The target is a bacterial DUF2000 family protein.

Target sequence: MKCVILINEELPLGLIANTSAVLAMSIGKKYDHLIGCDVEDQDGVIHPGITQIPIPLLKGNDELLKTIRTRILNKEVNDVYMIDFCNMAQKSKNYDQYMIRMKATPTEKLSYLGIGLCGPEKAVNKLTGSLPLLR

Starting minibinder sequence: SEKKVFEEFLVYFAKWENGSLSAQQSIDEMREAYKKVSGEEVTKKEVIEIAKELLRKELPYDPEAELNQFFEEAEQ

Predicted structure:
Amino acid sequence: MKCVILINEELPLGLIANTSAVLAMSIGKKYDHLIGCDVEDQDGVIHPGITQIPIPLLKGNDELLKTIRTRILNKEVNDVYMIDFCNMAQKSKNYDQYMIRMKATPTEKLSYLGIGLCGPEKAVNKLTGSLPLLR
Amino acid sequence: SEKKVFEEFLVYFAKWENGSLSAQQSIDEMREAYKKVSGEEVTKKEVIEIAKELLRKELPYDPEAELNQFFEEAEQ
């Protein structure tokens, strides 16, 4: 199992952070077993579990994100979960607005702030193995 | 209801946002949607003012720049 997040590197820091958090929440729901047990510190305080695996952030851009999305939809790899955060989501105050905007928008007119990918390491590496970390 | 009018207007604002419609086309569609939902016929000028009130109220912060651009184009 490998999970990565691809982010439009041109986004301001706050949008990078928010986009990553939103995508990670959906990954965590899909693969809830990735969350480890609660952890006790030396003083006996309990900290809720966090992800057991790293979720690296990789550099991307809108064209690259669209390309990778299309490759997955065309089944160039199998068993890869894909979650996106698009411009219409970013513009929306709440989920009702997001649904309305998405209904009004052809897929080809969407642009992406980020995508999350989870699946077999070989499949994820085929799509993303050449991409640098977001620094 | 005001909520239903807003939801219809957001459809056509989103179509402008995504490049499917011009601002003029979106306003024309909003005018027809307003008639359908409210039963009232309104002029182009009137629907622009109604849309300004509803969209600016519900679309906070950074989308305001796009709202200004939309209405600037619609009023040309």
């Amino acid at each position: 199992m490998k999970c990565v997040i691809l982010i439009n590197e041109e986004l301001p820091l706050g949008l990078i952070a928010n986009t990553s958090a939103v995508l990670a929440m959906s990954i965590g729901k899909k693969y809830d077993h990735l969350i480890g047990c609660d952890v006790e510190d030396q003083d006996g305080v309990i900290h809720p579990g966090i992800t057991q695996i790293p979720i690296p952030l990789l550099k991307g851009n809108d064209e690259l994100l669209k390309t990778i999305r299309t490759r997955i939809l065309n089944k160039e790899v199998n068993d890869v979960y894909m979650i996106d955060f698009c411009n219409m989501a970013q513009k929306s105050k709440n989920y009702d607005q997001y649904m309305i905007r998405m209904k009004a928008t052809p897929t080809e007119k969407l642009s992406y702030l980020g995508i999350g990918l989870c699946g077999p390491e070989k499949a994820v590496n085929k799509l993303t193995g050449s991409l640098p970390l977001l620094r | 209801s005001e909520k239903k009018v807003f939801e219809e207007f957001l459809v056509y604002f989103a179509k402008w946002e995504n490049g499917s419609l011009s601002a003029q086309q979106s306003i024309d569609e909003m005018r027809e949607a307003y008639k359908k939902v409210s039963g009232e016929e309104v002029t182009k000028k009137e629907v622009i003012e109604i849309a300004k009130e509803l969209l600016r109220k519900e679309l906070p912060y950074d989308p305001e720049a796009e709202l200004n651009q939309f209405f600037e184009e619609a009023e040309q």

All structures and binding changes described here are computed predictions, with nothing measured in the lab.

## Mutant 1: L10A

Does L10A retain, exceed or fall short of the starting design's binding? It is predicted to fall far short. Leu10, in the binder's first helix, rests against the target's Gln97, Ile100 and Arg101. With alanine, no reliable bound arrangement emerges, probably because a methyl group cannot cover this helical surface.

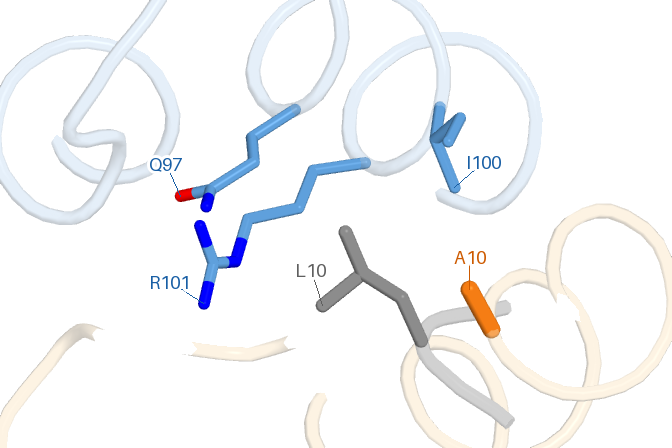
L10A beside target Gln97, Ile100 and Arg101, with the old side chain gray, the new one orange and target residues blue. Here and below, any dashes link polar atoms that lie close in one sampled model; the text counts only contacts that most of the models share.

## Mutant 2: N18T

What effect does N18T have on affinity? Predicted affinity decreases. Asn18, further along the binder's first helix, hydrogen-bonds to the target's Ala104 backbone and Thr105, and touches Lys109. The mutant cannot be placed with confidence, suggesting that threonine's short, branched side chain is a poor substitute for the amide.

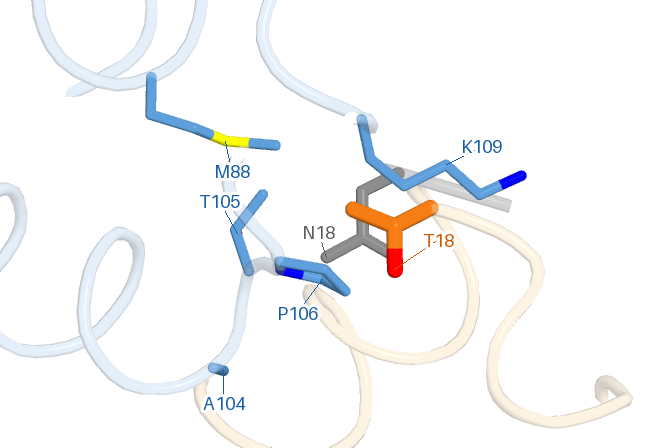
N18T with target Ala104, Thr105, Pro106 and Lys109.

## Mutant 3: E17F

Should E17F be a priority when choosing binders to make? No; predicted binding falls sharply. The binder's Glu17, also in the first helix, forms a salt bridge with target Arg101. Phenylalanine removes the charge and adds a bulky ring, either of which could explain why no convincing complex appears.

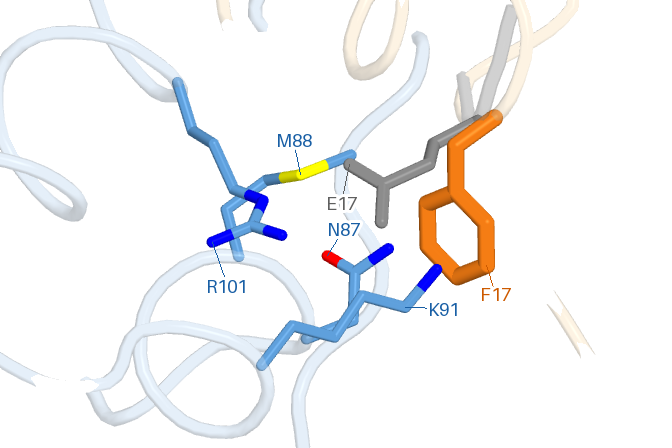
E17F laid onto the earlier design's pose, near target Asn87, Met88, Lys91 and Arg101.

## Mutant 4: E7K

Does E7K weaken or strengthen the association? It is predicted to do neither, so the starting design remains the running best. Glutamate and lysine at this first-helix position both lie against target Ile100. The contact probably uses the hydrocarbon stem they share, leaving the charge unimportant.

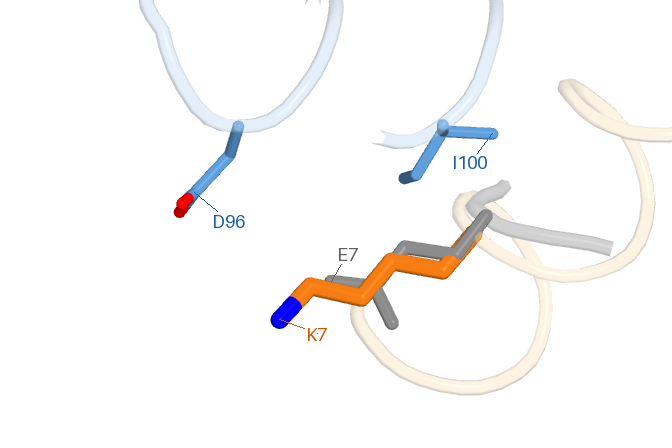
E7K beside target Asp96 and Ile100.

## Mutant 5: Y61N

Does Y61N compromise binding? No, it strengthens predicted binding, and this mutant becomes the running best. Tyr61, in a binder loop, only grazes target Gln90, and asparagine makes no lasting contact with the target. The contacts do not explain the gain.

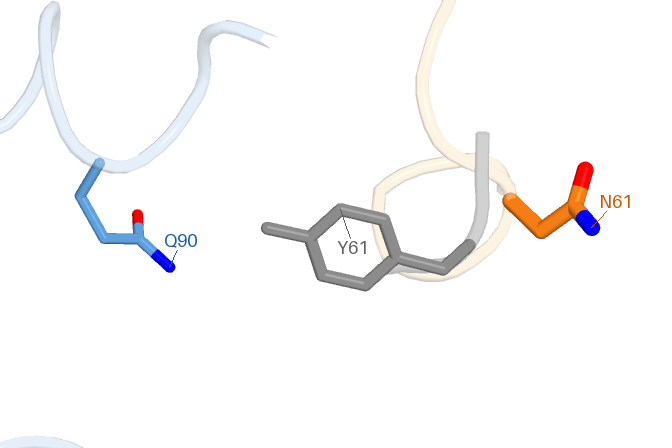
Y61N near target Gln90.

## Mutant 6: A14V and N18Q

In which direction do A14V and N18Q together shift affinity? Steeply downward, according to the prediction. In the binder's first helix, Ala14 sits against target Arg101, while Asn18 hydrogen-bonds to target Ala104 and Thr105. With both enlarged, the binder finds no dependable placement. Valine may crowd the arginine, or glutamine may carry the amide too far, but neither substitution is tested alone.

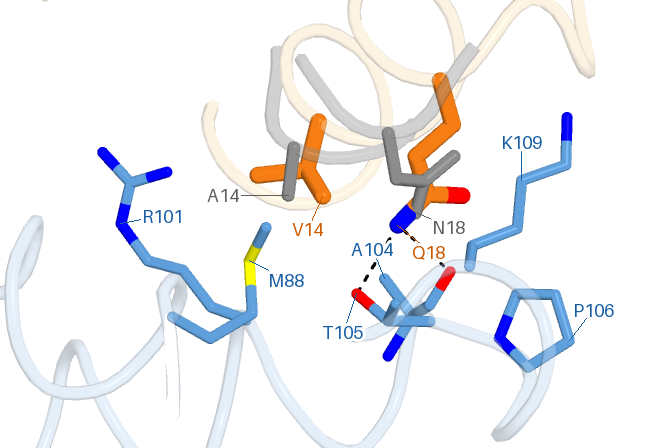
A14V and N18Q with target Arg101, Ala104, Thr105 and their neighbors.

## Mutant 7: E17A

Does E17A match, exceed or fall short of the running best? Its modelled binding falls short. Alanine gives up the salt bridge to target Arg101 and makes no stable contact in return. Binder Asn18 also stops nestling against target Thr105, and binder Glu7 comes close to the like-charged target Asp96. Together with E17F, this suggests that the negative charge at position 17 matters.

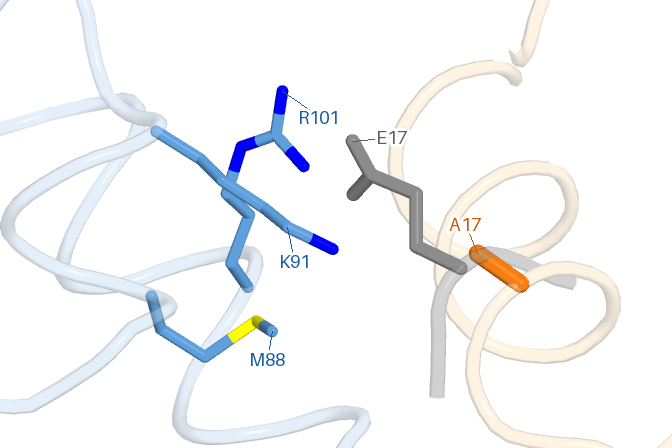
E17A with target Met88, Lys91 and Arg101.

## Mutant 8: E58L

How does E58L affect affinity? Computed affinity decreases greatly. Glu58, in the binder's third helix, hydrogen-bonds through its backbone to target Gln97. Leucine keeps that bond, and binder Asp62 even gains a salt bridge to target Arg101, so the contacts leave the drop unexplained. Removing a negative charge near target Lys93 is one possible cause.

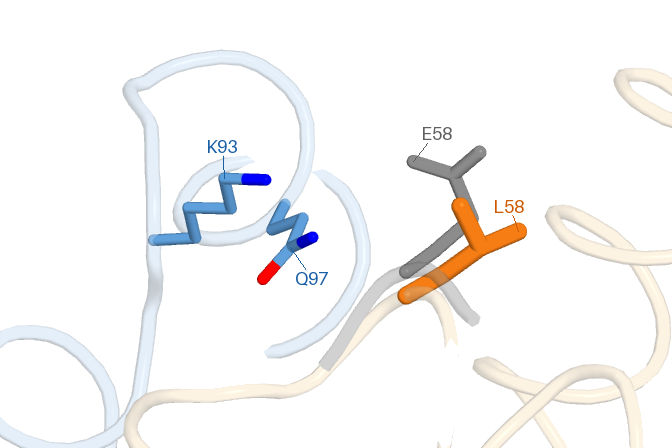
E58L beside target Lys93 and Gln97.

## Mutant 9: L55F and D62Q

Does the mutant carrying L55F and D62Q deserve priority? Yes; predicted binding rises greatly, making it the running best. In the binder's loop, Asp62 has no steady partner on the target, whereas Gln62 hydrogen-bonds to target Arg101, perhaps helped by its longer reach. Position 55, in the third helix, makes no persistent target contact as leucine or phenylalanine.

Elsewhere, binder Glu58 gains a salt bridge to target Lys93, binder Asn18 trades its contacts with target Thr105 for packing against Pro106, and binder Glu7 approaches target Asp96. The new polar contacts may account for the gain, but neither substitution can be credited alone.

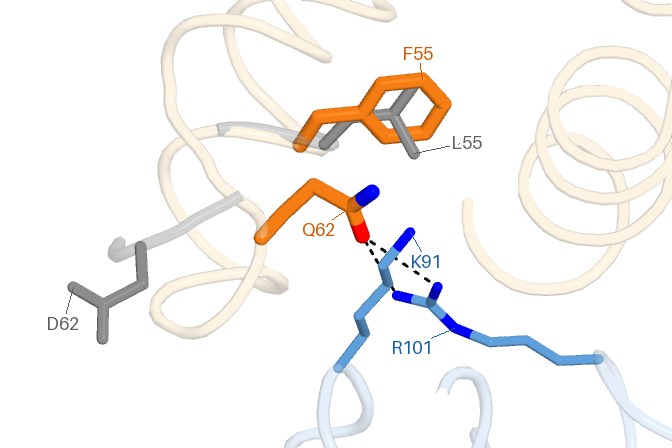
L55F and D62Q with target Lys91 and Arg101, the old binder laid onto the new pose.

## Mutant 10: E32K

Does E32K loosen or tighten the association? Neither, in the prediction, and it is not carried forward. Position 32 lies in the binder's second helix, away from the target with either side chain, which probably explains why reversing its charge is tolerated.

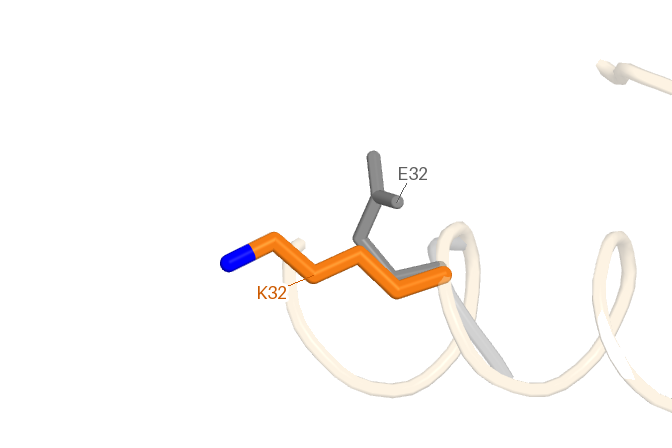
E32K, with no target residue close enough to draw.

## Mutant 11: N18H

Is binding compromised by N18H? Yes, predicted binding weakens. Histidine keeps asparagine's hydrogen bond to the target's Ala104 backbone and its contacts with Pro106 and Lys109, and adds one with Thr105. Binder Glu17 also meets target Met88. These contacts do not account for the loss, although all the replacements so far fit the idea that asparagine's size and shape suit this site.

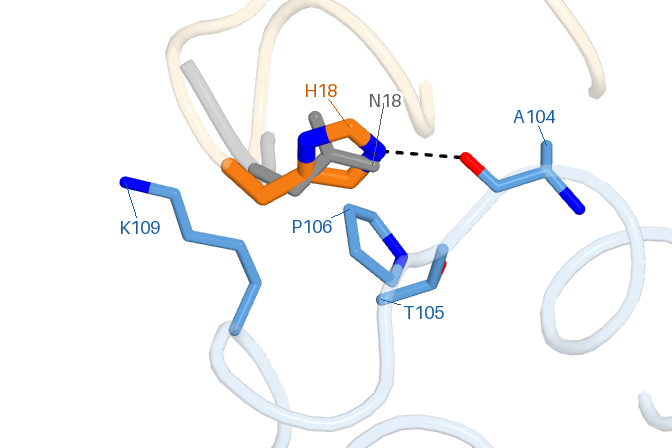
N18H among target Ala104, Thr105, Pro106 and Lys109.

## Mutant 12: V11E

Which way does V11E move affinity? Neither way; expected affinity is about the same. Val11, in the binder's first helix, only brushes target Ile100 and Ala104, as does glutamate. At this edge of the interface, the new charge can probably stay in water.

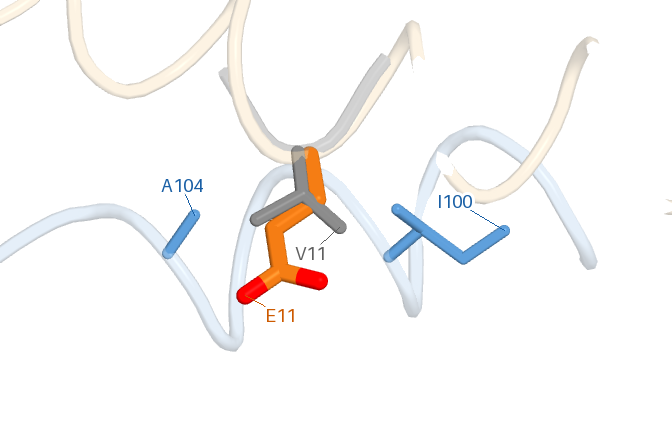
V11E near target Ile100 and Ala104.

## Mutant 13: V11A

Does V11A retain, surpass or fall below the binding of the running best? It is predicted to retain it. Alanine, like valine, skims target Ile100 and Ala104, again suggesting that this side chain contributes little. The running best keeps Val11.

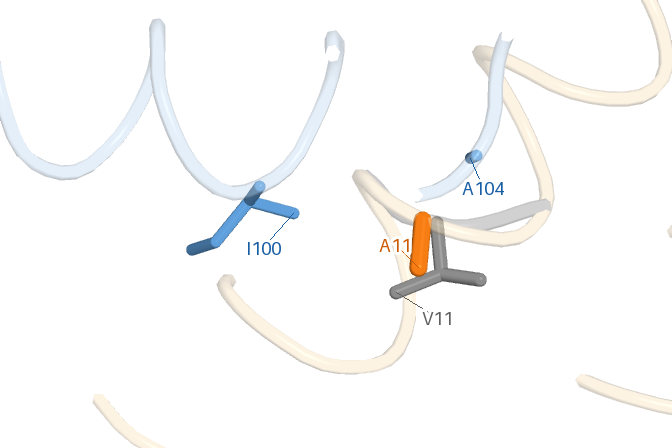
V11A near target Ile100 and Ala104.

## Mutant 14: E17D

What does E17D do to affinity? Predicted affinity increases, and this mutant becomes the running best. Binder Glu17 by now forms salt bridges with both Lys91 and Arg101 of the target, and aspartate keeps them. Binder Asn18 leaves target Pro106 and regains its hydrogen bond and packing with Thr105, while binder Asn61 gains a hydrogen bond to the target's Ser92 backbone. Unlike alanine or phenylalanine, aspartate preserves the charge, and its shorter side chain may let the surrounding contacts settle better.

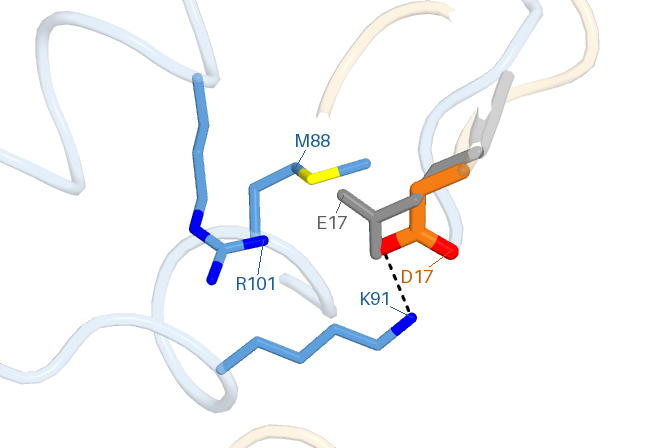
E17D with target Met88, Lys91 and Arg101.

## Mutant 15: L10Q

Should L10Q be high on the list to make? No; modelled binding falls steeply. Like leucine, glutamine lies against target Gln97, Ile100 and Arg101, though binder Glu7 moves away from target Asp96 and Ile100. Glutamine offers similar bulk but is polar. Read alongside L10A, this suggests that position 10 needs both size and hydrophobicity.

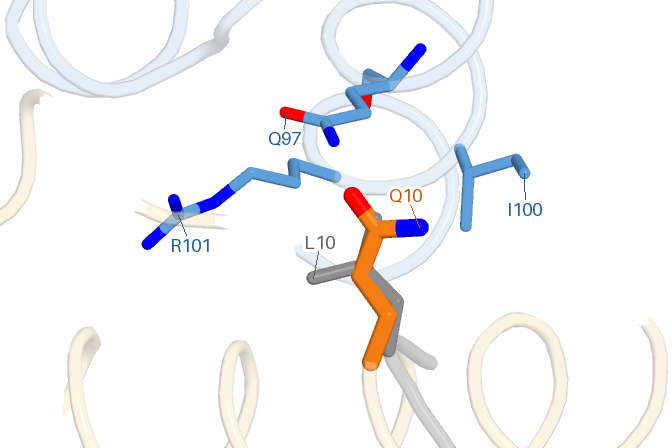
L10Q beside target Gln97, Ile100 and Arg101.

## Mutant 16: K15F and S20Y

Do K15F and S20Y together weaken or strengthen the association? They are predicted to weaken it severely. Lys15, in the binder's first helix, leans on target Ala104, and Ser20, in the following loop, has only a glancing contact with target Pro106. The mutant yields no trustworthy bound structure. Aromatic rings may crowd this end of the interface, but the two substitutions' effects cannot be separated.

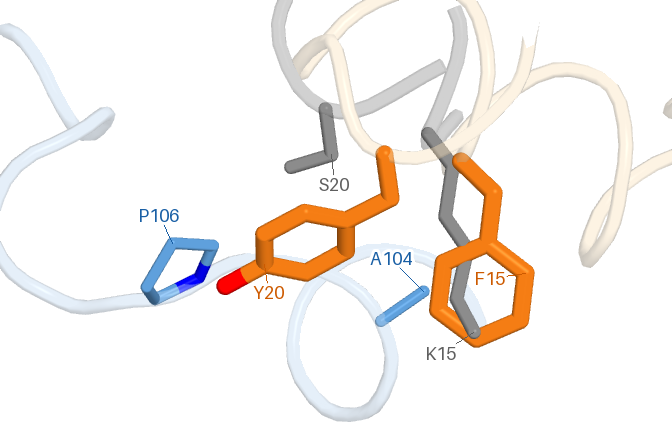
K15F and S20Y near target Ala104 and Pro106.

## What this target wants

The best design overall is mutant 14, which carries E17D, L55F, Y61N and D62Q. Its interface is confidently modelled, and its predicted binding is far better than the starting design's.

Final sequence: SEKKVFEEFLVYFAKWDNGSLSAQQSIDEMREAYKKVSGEEVTKKEVIEIAKELFRKELPNQPEAELNQFFEEAEQ

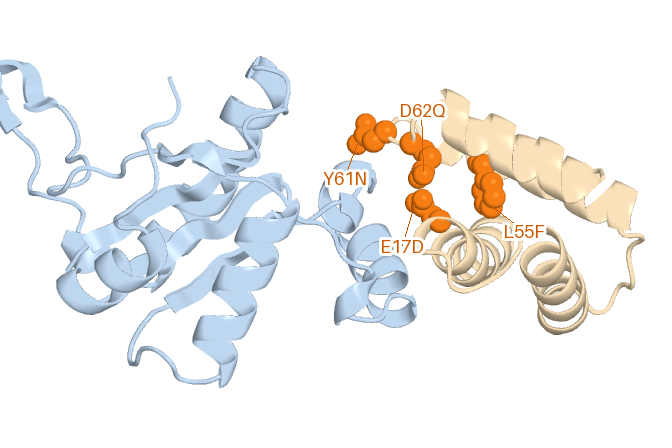
The final complex, with the target pale blue, the binder pale orange and side chains that differ from the start as orange spheres.

The predictions favor a first helix with three main features: a sizeable hydrophobic residue, Leu10, against target Gln97, Ile100 and Arg101; an acid at position 17, preferably aspartate, paired with target Lys91 and Arg101; and Asn18, hydrogen-bonded to the target's Ala104 backbone and Thr105.

In the binder's third helix and following loop, they favor keeping Glu58, which pairs with target Lys93, and choosing the small, polar Asn61 over tyrosine. Gln62, which reaches target Arg101, is supported only in combination with Phe55. Binder Phe6, Pro60 and Glu66 also contact the target but are untested, while positions 7, 11 and 32 tolerate the substitutions tried.

The predictions argue against making binder position 10 small or polar, removing the acid at 17 or 58, or replacing Asn18. They also disfavor added bulk at positions 14, 15 and 20, though that evidence comes only from paired substitutions.